# Reading an antibody interface with NirD

The target is NirD, the small subunit of nitrite reductase from Paenibacillus, possibly represented here by a single domain. The binder is an antibody Fv. All structures and binding changes described are computational predictions, not experimental observations.

Target sequence: MENKTVLATDSIRYVTVGRLDDFLVRIGRTIEVEGKVIAFFRASDDRLFAVDDRNPHRKGGPLSEGIVSGHDLYDPLYDTKISLETGQVYEPDSGSVRTYPVRVEGSEVLVGLPISE

Starting design: VH: QVQLVQSGAEVKKPGASVKVSCKASGYTFTDGPIHWVRQAPGQGLEWMGTIEPRSGVTNYAQKFQGRVSMTRDTSTSTVYMELSSLRYEDTAVYYCARESIFWVVSGGQARLKFEFYWGQGTLVTVSS VL: QSVLTQPASVSGSPGQSITISCTGTSSDVKGFKYLSWYQQHPGKAPKLMIYEVSNRPSGVSSRFSGSKSGNTASLTISGLQAEDEADYYCFSFGGSDSLVFGGGTKLTVL

Co-folded model of the target and the binder:
């Protein structure tokens, strides 16, 4: 019997979402994965990041139109900067976005999702 | 002001190695990737690889895999590019370039200005 | 594979307008929102002339303008002057490479 605390960090399965070559460096790509709309970003060091494609700004909107430099996302909708490592919006702005772990195995890209109840 | 100052010109024989330095100033060194780009005489710009100064992680162009090594020293705000097994074709000007991105106002709207700040270039000549 | 194709050379007389093209593949269209143009004089590092397709940085003459249509971007130089003689490169995000530059265009002012 699992409890809700275990689901938060230890109950993750990985789902293939494409090949590395499908992701442009610096340009986001939105993929719907098991009903979740997830934005993927490839940094210049070939590290992949995944966040909810839902802008933390009160007006909402996507994040997939943002541009990556380093491990940071530059959001043109509200002129904000978001850490792809933590999902936190940099000061002077505020907010956060949910992040998902991403793995690259060979040429395959996989996203970590919580196990559904 | 952002400055990237590179080491001086070098003359090397085929088969040797060269290590070019690029000292950054005028910004937080760990903010943003630094790229190495070369330009052979009369030719275009050729990307060699990228280093993330915060982590030291590198991504090399396929053409240079196995011959190029990029490192950084955060205490001196310096990146290095080392190219081994030099050939005559490696004669080129080697540039470091810092990736910069920020919001600017243009035409009454915020725009995302993505640009490179370039070092002055380092001529590497491979000659017998 | 991302390739930005530019003409090898263009020429014009002082006072004329010229246009330099930069054509990518259909897969490059998303990256063209952030396409930039660089000017390079002999022995010098490249200088940013246009960013985000059509925007001029401070200090760049209004004689330089940029546009795009589909997977083709254009740099237009009006009122051509001798100092405009240089190599011009487009840059865009593309493919799996961290940086993608066009092959360059040599502009000669006759």
């Amino acid at each position: 019997m699992e409890n809700k605390t275990v689901l938060a960090t230890d109950s993750i399965r990985y789902v293939t979402v494409g090949r590395l070559d499908d992701f442009l460096v610096r340009i986001g790509r939105t993929i719907e994965v098991e009903g979740k709309v997830i934005a993927f970003f490839r940094a210049s060091d070939d590290r992949l990041f995944a966040v909810d494609d839902r802008n933390p700004h009160r007006k909402g909107g996507p994040l997939s139109e943002g541009i990556v430099s380093g491990h940071d996302l530059y959001d043109p909708l509200y002129d904000t900067k978001i850490s792809l490592e933590t999902g936190q919006v940099y000061e002077p702005d505020s907010g956060s976005v949910r992040t998902y772990p991403v793995r690259v195995e060979g040429s395959e890209v996989l996203v970590g999702l919580p196990i559904s109840e | 002001q952002v400055q990237l100052v590179q080491s001086g010109a070098e003359v090397k024989k085929p088969g040797a190695s060269v290590k070019v330095s690029c000292k950054a100033s005028g910004y937080t060194f760990t903010d943003g990737p630094i790229h190495w780009v070369r330009q052979a005489p009369g030719q275009g710009l050729e990307w060699m690889g990228t280093i993330e100064p915060r982590s030291g992680v590198t991504n090399y162009a396929q053409k240079f895999q196995g011959r190029v090594s990029m490192t950084r020293d955060t205490s001196t705000s310096t990146v290095y590019m080392e190219l081994s097994s030099l050939r005559y074709e490696d004669t080129a000007v080697y540039y470091c370039a810092r990736e910069s991105i920020f919001w600017v106002v243009s035409g009454g709207q915020a725009r995302l200005k993505f640009e490179f700040y370039w070092g002055q270039g380092t001529l590497v000549t491979v000659s017998s | 594979q991302s390739v930005l194709t530019q003409p090898a050379s263009v020429s014009g007389s002082p006072g004329q307008s010229i246009t330099i093209s930069c054509t990518g593949t259909s897969s490059d269209v998303k990256g063209f929102k952030y396409l930039s143009w660089y000017q390079q004089h002999p022995g010098k590092a490249p200088k940013l002339m246009i960013y985000e397709v059509s925007n001029r940085p401070s200090g760049v003459s209004s004689r330089f303008s940029g546009s795009k249509s589909g997977n083709t971007a254009s740099l237009t130089i009006s009122g051509l002057q001798a100092e405009d003689e240089a190599d011009y490169y487009c840059f865009s995000f593309g493919g799996s490479d961290s940086l993608v530059f066009g092959g360059g265009t040599k502009l000669t002012v006759l």

Numbering runs sequentially along each chain, without an antibody scheme. Binder residues are marked heavy or light; unmarked numbered residues belong to the target.

In the starting design, CDR-H3 lies across the strand residues Ile67, Ser69 and Tyr74 and forms a salt bridge with Arg26. The light chain meets Ile67 and the loop from Val25 to Gly28. CDR-H1 rests on Gly70, and CDR-H2 on Ser44 and Asp45. Each variant is made from, and compared with, the best design so far, called the reference.

## 1. Heavy W103M and heavy F114Q

This variant is predicted to bind far less strongly than the reference. In CDR-H3, heavy Trp103 covers Tyr74, Asp75, Pro76 and Asp79, while heavy Phe114 lies against Arg26. With both rings replaced by flexible chains, no reliable pose emerges. Lost aromatic surface is a likely cause, at either position or both.

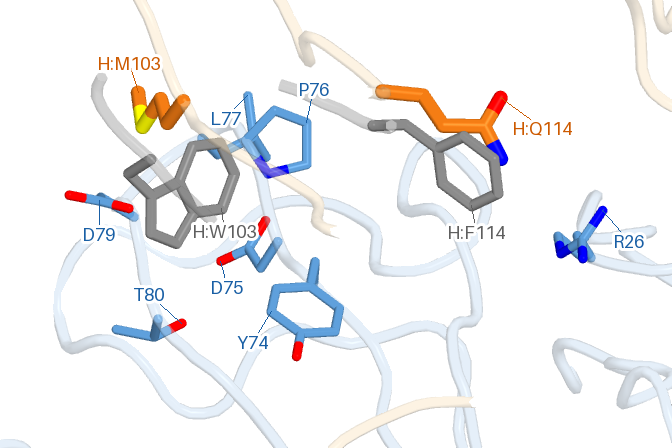
Heavy W103M and F114Q near Arg26, Tyr74, Pro76 and Asp79, with old side chains gray, new ones orange and target residues blue. Only one of the repeated predictions is pictured each time, with dashes for its possible hydrogen bonds; the text follows the consensus of the predictions, so the two can differ.

## 2. Light G95D and light S96N

Predicted binding strength shrinks sharply. In CDR-L3, light Gly95 forms a backbone-to-backbone hydrogen bond with Val25, and light Ser96 grazes Asp21, Val25, Arg42 and Asp46. The variant cannot be placed confidently. Replacing glycine may disturb the backbone pairing, though this pair does not separate the two effects.

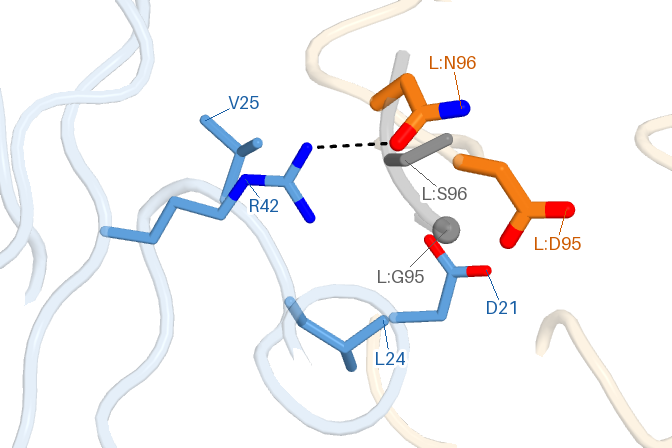
Light G95D and S96N beside Asp21, Leu24, Val25 and Arg42.

## 3. Heavy T50D and light Y34E

Following these substitutions, modelled binding is greatly reduced. Heavy Thr50 in CDR-H2 just reaches Ser44, and light Tyr34 in CDR-L1 leans on Ile67. The variant has no dependable pose. Either carboxylate could be costly to bury, and glutamate is a poor partner for hydrophobic Ile67.

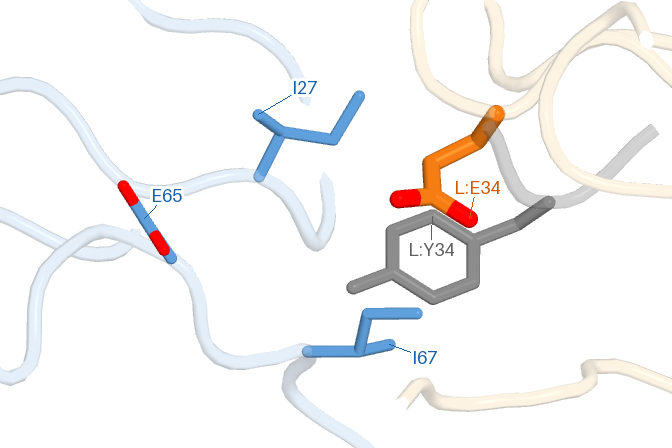
Light Y34E with Ile27, Glu65 and Ile67.

## 4. Light K30R and light S96N

The computed verdict is improved binding, and this variant becomes the reference. In CDR-L1, light Arg30 keeps lysine's hydrogen bond to the Gly28 backbone but gives up its packing against Ile27. Light Asn96 engages where serine only brushed, resting against Asp21 and hydrogen-bonding to Arg42 through both backbone and side chain.

Those bonds plausibly explain the gain, although neither substitution is tested alone. Asparagine's fit here also points to light G95D as the trouble in variant 2.

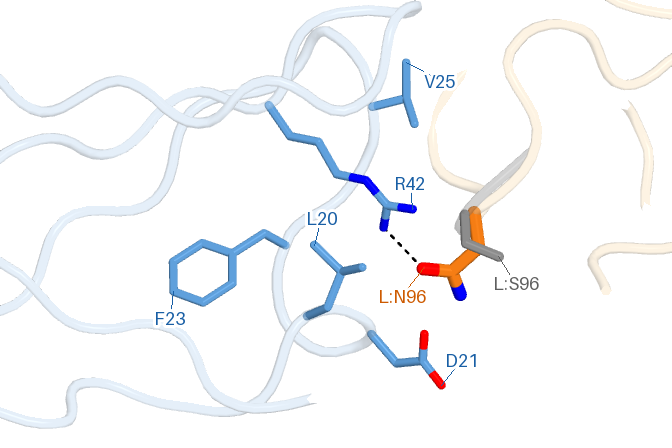
Light S96N among Asp21, Phe23, Val25 and Arg42.

## 5. Light G94T and light D97E

With this pair, predicted association seems to hold, and the reference stays. Both CDR-L3 positions only skim the target around Leu24 and Val25, before and after. Hydrogen bonds from light Gly95 to Val25 and light Asn96 to Arg42 are lost. New salt bridges, heavy Asp31 to Lys81 and heavy Arg54 to Asp72, may compensate, although heavy Asp31 also nears the like-charged Asp72.

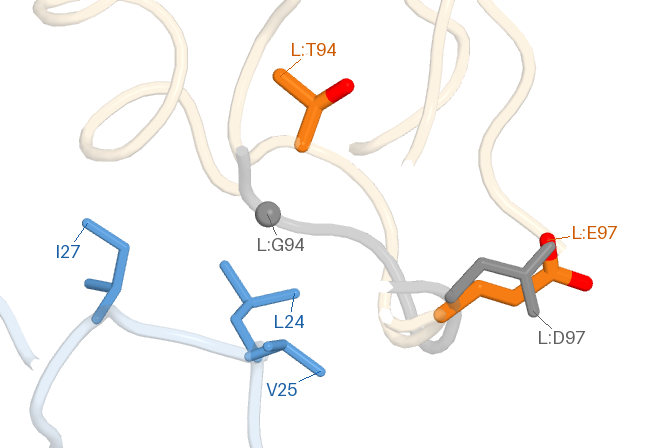
Light G94T and D97E near Leu24, Val25 and Ile27.

## 6. Heavy W103L

This variant is expected to bind less strongly than the reference. The tryptophan spans Tyr74, Asp75, Pro76, Asp79 and Thr80, whereas leucine reaches only Pro76 and Asp79. Contacts elsewhere with Gly70, Asp21 and Arg26 also drop away. Hydrophobicity alone apparently cannot replace the broad indole ring.

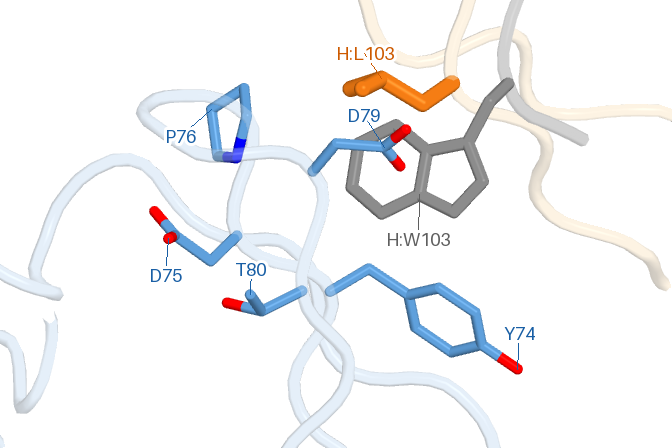
Heavy W103L with Tyr74, Asp75, Pro76, Asp79 and Thr80.

## 7. Heavy W103L and light D97N

Computed binding strength shrinks. Leucine again covers only Pro76 and Asp79. Light Asn97 settles against Val25 and Ser44 and bonds to the Ser44 backbone, where aspartate merely grazed Val25. CDR-H2 gains polar contacts too, but heavy Asn59 and light Gly95 lose their bonds to the target backbone. The additions seem insufficient to offset the missing ring.

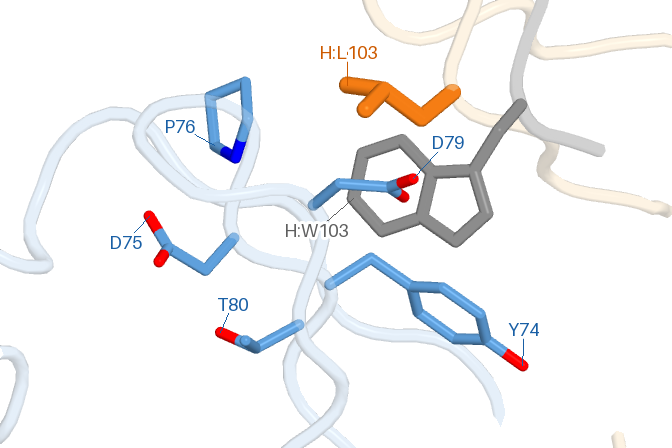
Heavy W103L beside Tyr74, Pro76 and Asp79.

## 8. Heavy T50K

Following this substitution, predicted binding is severely reduced. The threonine makes only glancing contact with Ser44, yet lysine leaves no credible pose. Together with variant 3, this suggests a site intolerant of charge, and lysine's length may add crowding.

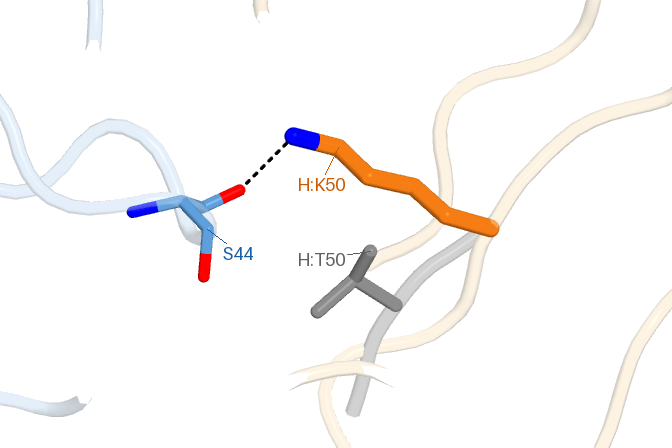
Heavy T50K next to Ser44.

## 9. Light G95P

The modelled verdict is greatly reduced binding. The glycine's backbone pairs with that of Val25, and with proline no reliable complex is found. Proline has no amide hydrogen and restricts the backbone. Since aspartate also appears in a much poorer variant, the loop probably needs glycine's small size or conformational freedom.

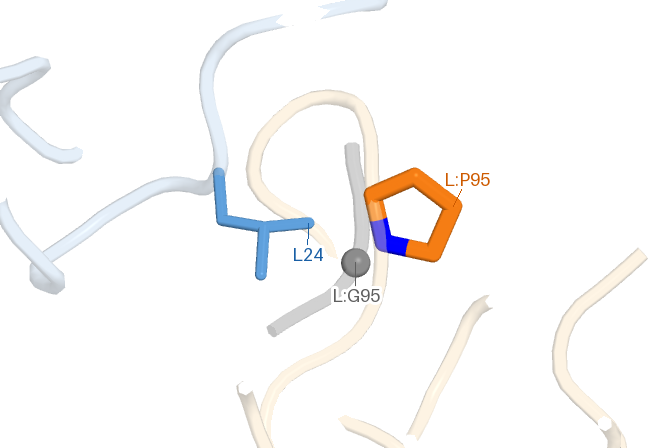
Light G95P near Leu24.

## 10. Light S98Q

With this substitution, predicted association seems to deteriorate. Light Ser98 in CDR-L3 bonds to Arg26 through its backbone, nestles against Ser44 and bonds to that residue's backbone. Glutamine keeps no lasting contact, and its neighbours lose interactions with Val25 and Asp21. Both side chains are polar, so length is the likely problem.

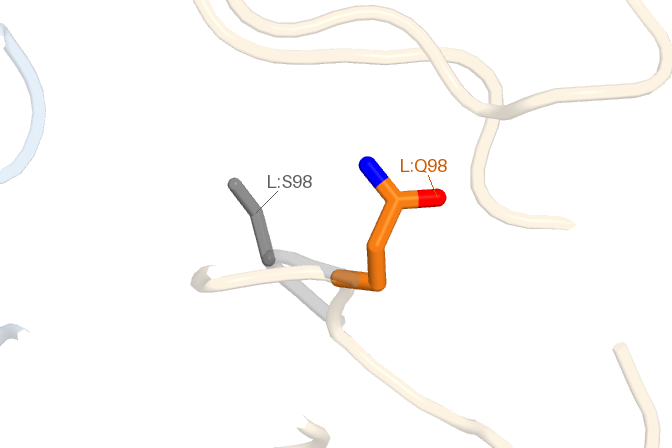
Light S98Q, with the old binder laid onto the new pose and no target residue near enough to draw.

## 11. Heavy P33F

This variant is predicted to bind far less strongly than the reference. Heavy Pro33 in CDR-H1 sits against Gly70, and the phenylalanine variant cannot be positioned with confidence. Packing against glycine means approaching the target's main chain, which probably leaves no room for a large ring.

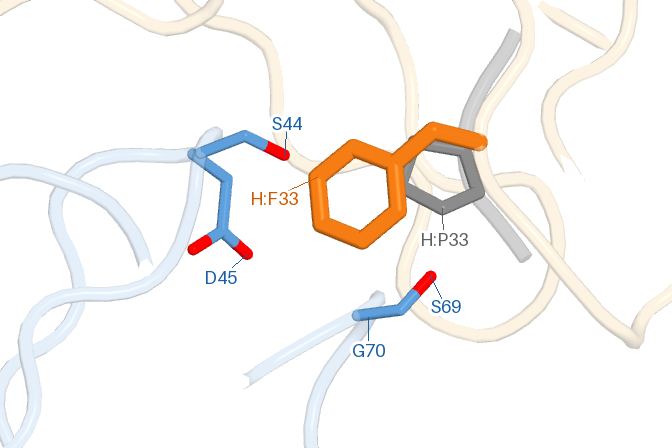
Heavy P33F laid onto the earlier design's pose, with Ser44, Asp45, Ser69 and Gly70.

## 12. Heavy E99Q and heavy A110V

Expected binding strength falls steeply. In CDR-H3, heavy Glu99 forms the salt bridge with Arg26 and a hydrogen bond with Ser69, while heavy Ala110 skims Pro76 and Asp79. No trustworthy pose remains. Glutamine keeps glutamate's shape without its charge, making the salt bridge the natural suspect, but valine's added bulk may contribute.

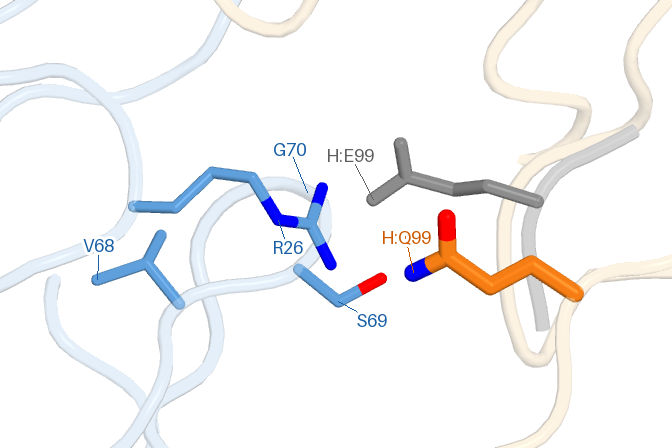
Heavy E99Q with Arg26, Val68, Ser69 and Gly70.

## 13. Heavy I101V and heavy W103L

Following these substitutions, computed binding is essentially unaltered, so the reference stays. In CDR-H3, heavy Val101 retains isoleucine's packing with Ile67 and Tyr74 but loses Ser69, and heavy Leu103 meets only Asp79. Because heavy W103L alone is unfavorable against the same reference, valine appears to compensate. The contacts do not show how.

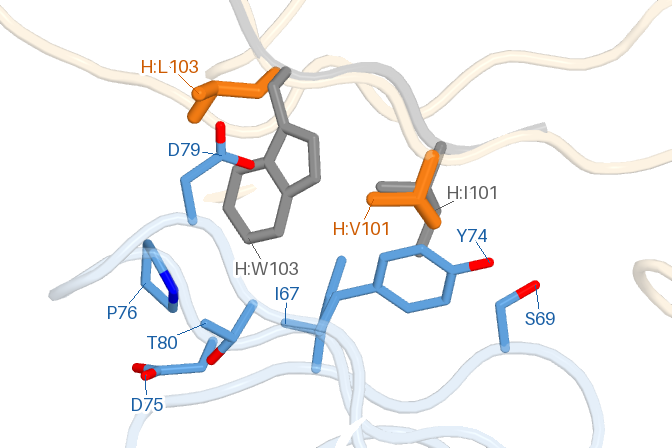
Heavy I101V and W103L with Ile67, Ser69, Tyr74 and Asp79.

## 14. Light Y34F and light F93Y

The predicted verdict is reduced binding. Light Phe34 keeps tyrosine's contacts with Ile27 and Ile67. In CDR-L3, light Tyr93 still meets Arg26 and Ile27 but loses Ile67, and light Ser98 loses its bond to Arg26. The added hydroxyl may suit this hydrophobic patch poorly, although the hydroxyl removed from CDR-L1 could also matter.

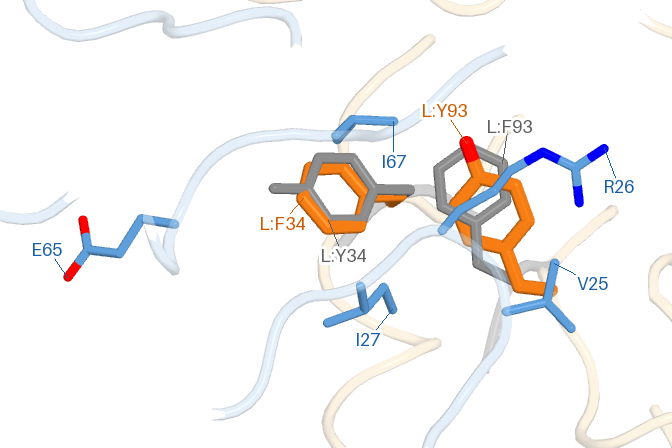
Light Y34F and F93Y around Arg26, Ile27 and Ile67.

## 15. Heavy V105R and light F93L

With this pair, modelled association seems to improve, and the variant becomes the reference. Heavy Val105 in CDR-H3 has no consistent target contact, whereas the longer, positive arginine reaches Asp79 to form a salt bridge. Light Leu93 gives up Ile27, stays against Arg26 and Ile67, and adds a backbone hydrogen bond to Arg26. Either substitution, or both, could supply the gain.

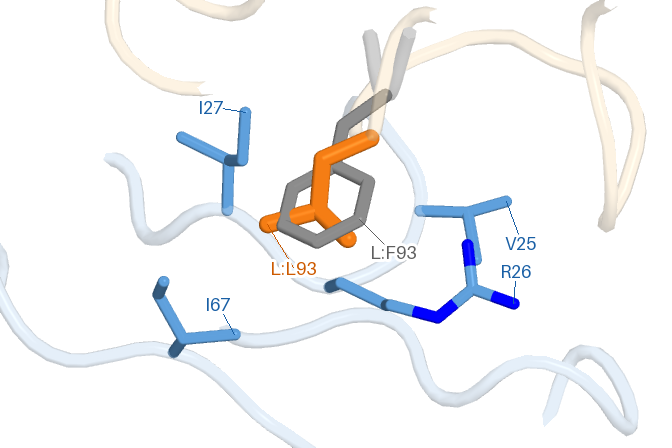
Light F93L with Val25, Arg26, Ile27 and Ile67.

## 16. Heavy I101V

This variant is predicted to bind more strongly than the reference, and replaces it. Valine loses Ile67, retains Ser69 and Tyr74, and gains a backbone hydrogen bond to Tyr74. Heavy Trp103 resettles, packing against Asp75 and Pro76 instead of Thr80 and Lys81, and moving its hydrogen bond from the backbone of Asp75 to that of Thr80. A side chain one carbon smaller may let the loop seat better, consistent with variant 13.

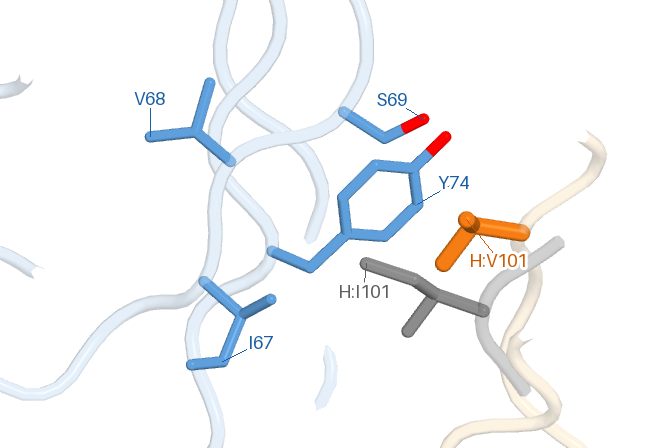
Heavy I101V beside Ile67, Val68, Ser69 and Tyr74.

## 17. Heavy V101D and light L99M

Predicted binding strength shrinks greatly, and the reference stays. Heavy Asp101 loses valine's hold on Ser69 and Tyr74, while light Met99 in CDR-L3 grazes Arg26 just as leucine does. The pose shifts: heavy Phe102 moves onto Ile67, Ser69 and Tyr74, and heavy-chain contacts with Gly70, Ser44 and Asp45 are lost. A charge at a nonpolar packing site is the likelier cause, though it is not isolated.

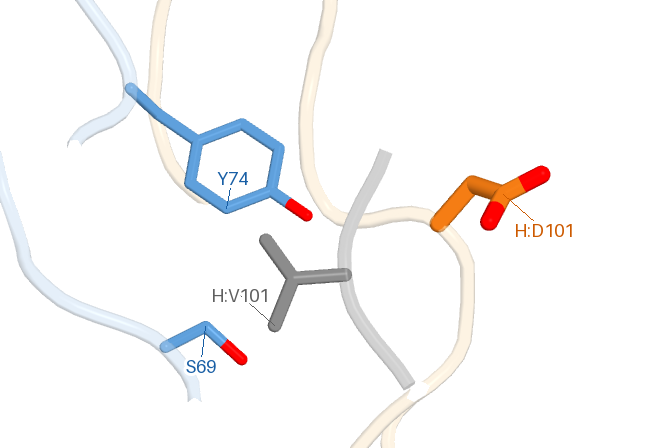
Heavy V101D with Ser69 and Tyr74.

## What NirD wants from a binder

The best design is variant 16, which has a confidently modelled interface and is predicted to bind far better than the start. It carries heavy I101V and V105R with light K30R, F93L and S96N.

Final design: VH: QVQLVQSGAEVKKPGASVKVSCKASGYTFTDGPIHWVRQAPGQGLEWMGTIEPRSGVTNYAQKFQGRVSMTRDTSTSTVYMELSSLRYEDTAVYYCARESVFWVRSGGQARLKFEFYWGQGTLVTVSS VL: QSVLTQPASVSGSPGQSITISCTGTSSDVRGFKYLSWYQQHPGKAPKLMIYEVSNRPSGVSSRFSGSKSGNTASLTISGLQAEDEADYYCFSLGGNDSLVFGGGTKLTVL

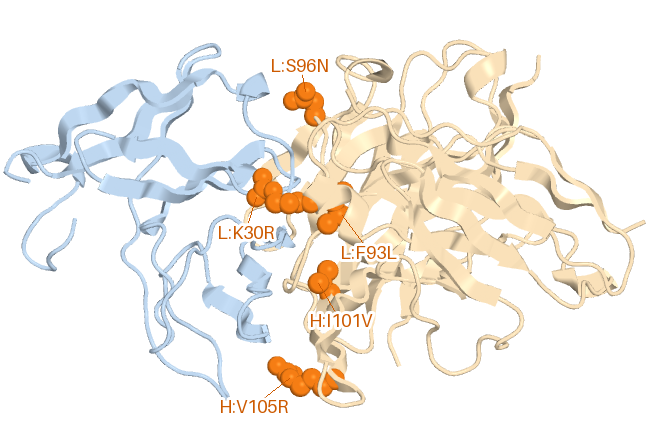
The final complex, with the target pale blue, the binder pale orange and side chains that differ from the start as orange spheres.

Along the target's strands, the predictions favor compact, nonpolar heavy Val101 against Ser69 and Tyr74, with the broad ring of heavy Trp103 alongside. Heavy Leu112, light Tyr34 and light Leu93 give Ile67 hydrophobic cover, while acidic heavy Glu99 and aromatic heavy Phe114 hold Arg26.

Hydrogen bonds complete the interface: light Gly95 to Val25, the amide of light Asn96 to Arg42, and short light Ser98 to Arg26 and Ser44. Light Arg30 reaches the backbones of Gly28 and Ser64. Heavy Arg105 ends up bonded to the Asp79 backbone rather than in a salt bridge. Both arginines, light Asn96 and light Leu93 enter through paired substitutions, so their individual value remains uncertain.

The predictions disfavor a large ring at heavy 33, a longer side chain at light 98, leucine at heavy 103 and replacement of light Gly95. Charge at heavy 50 or 101 and loss of charge at heavy 99 also look best avoided, though much of that evidence comes from pairs.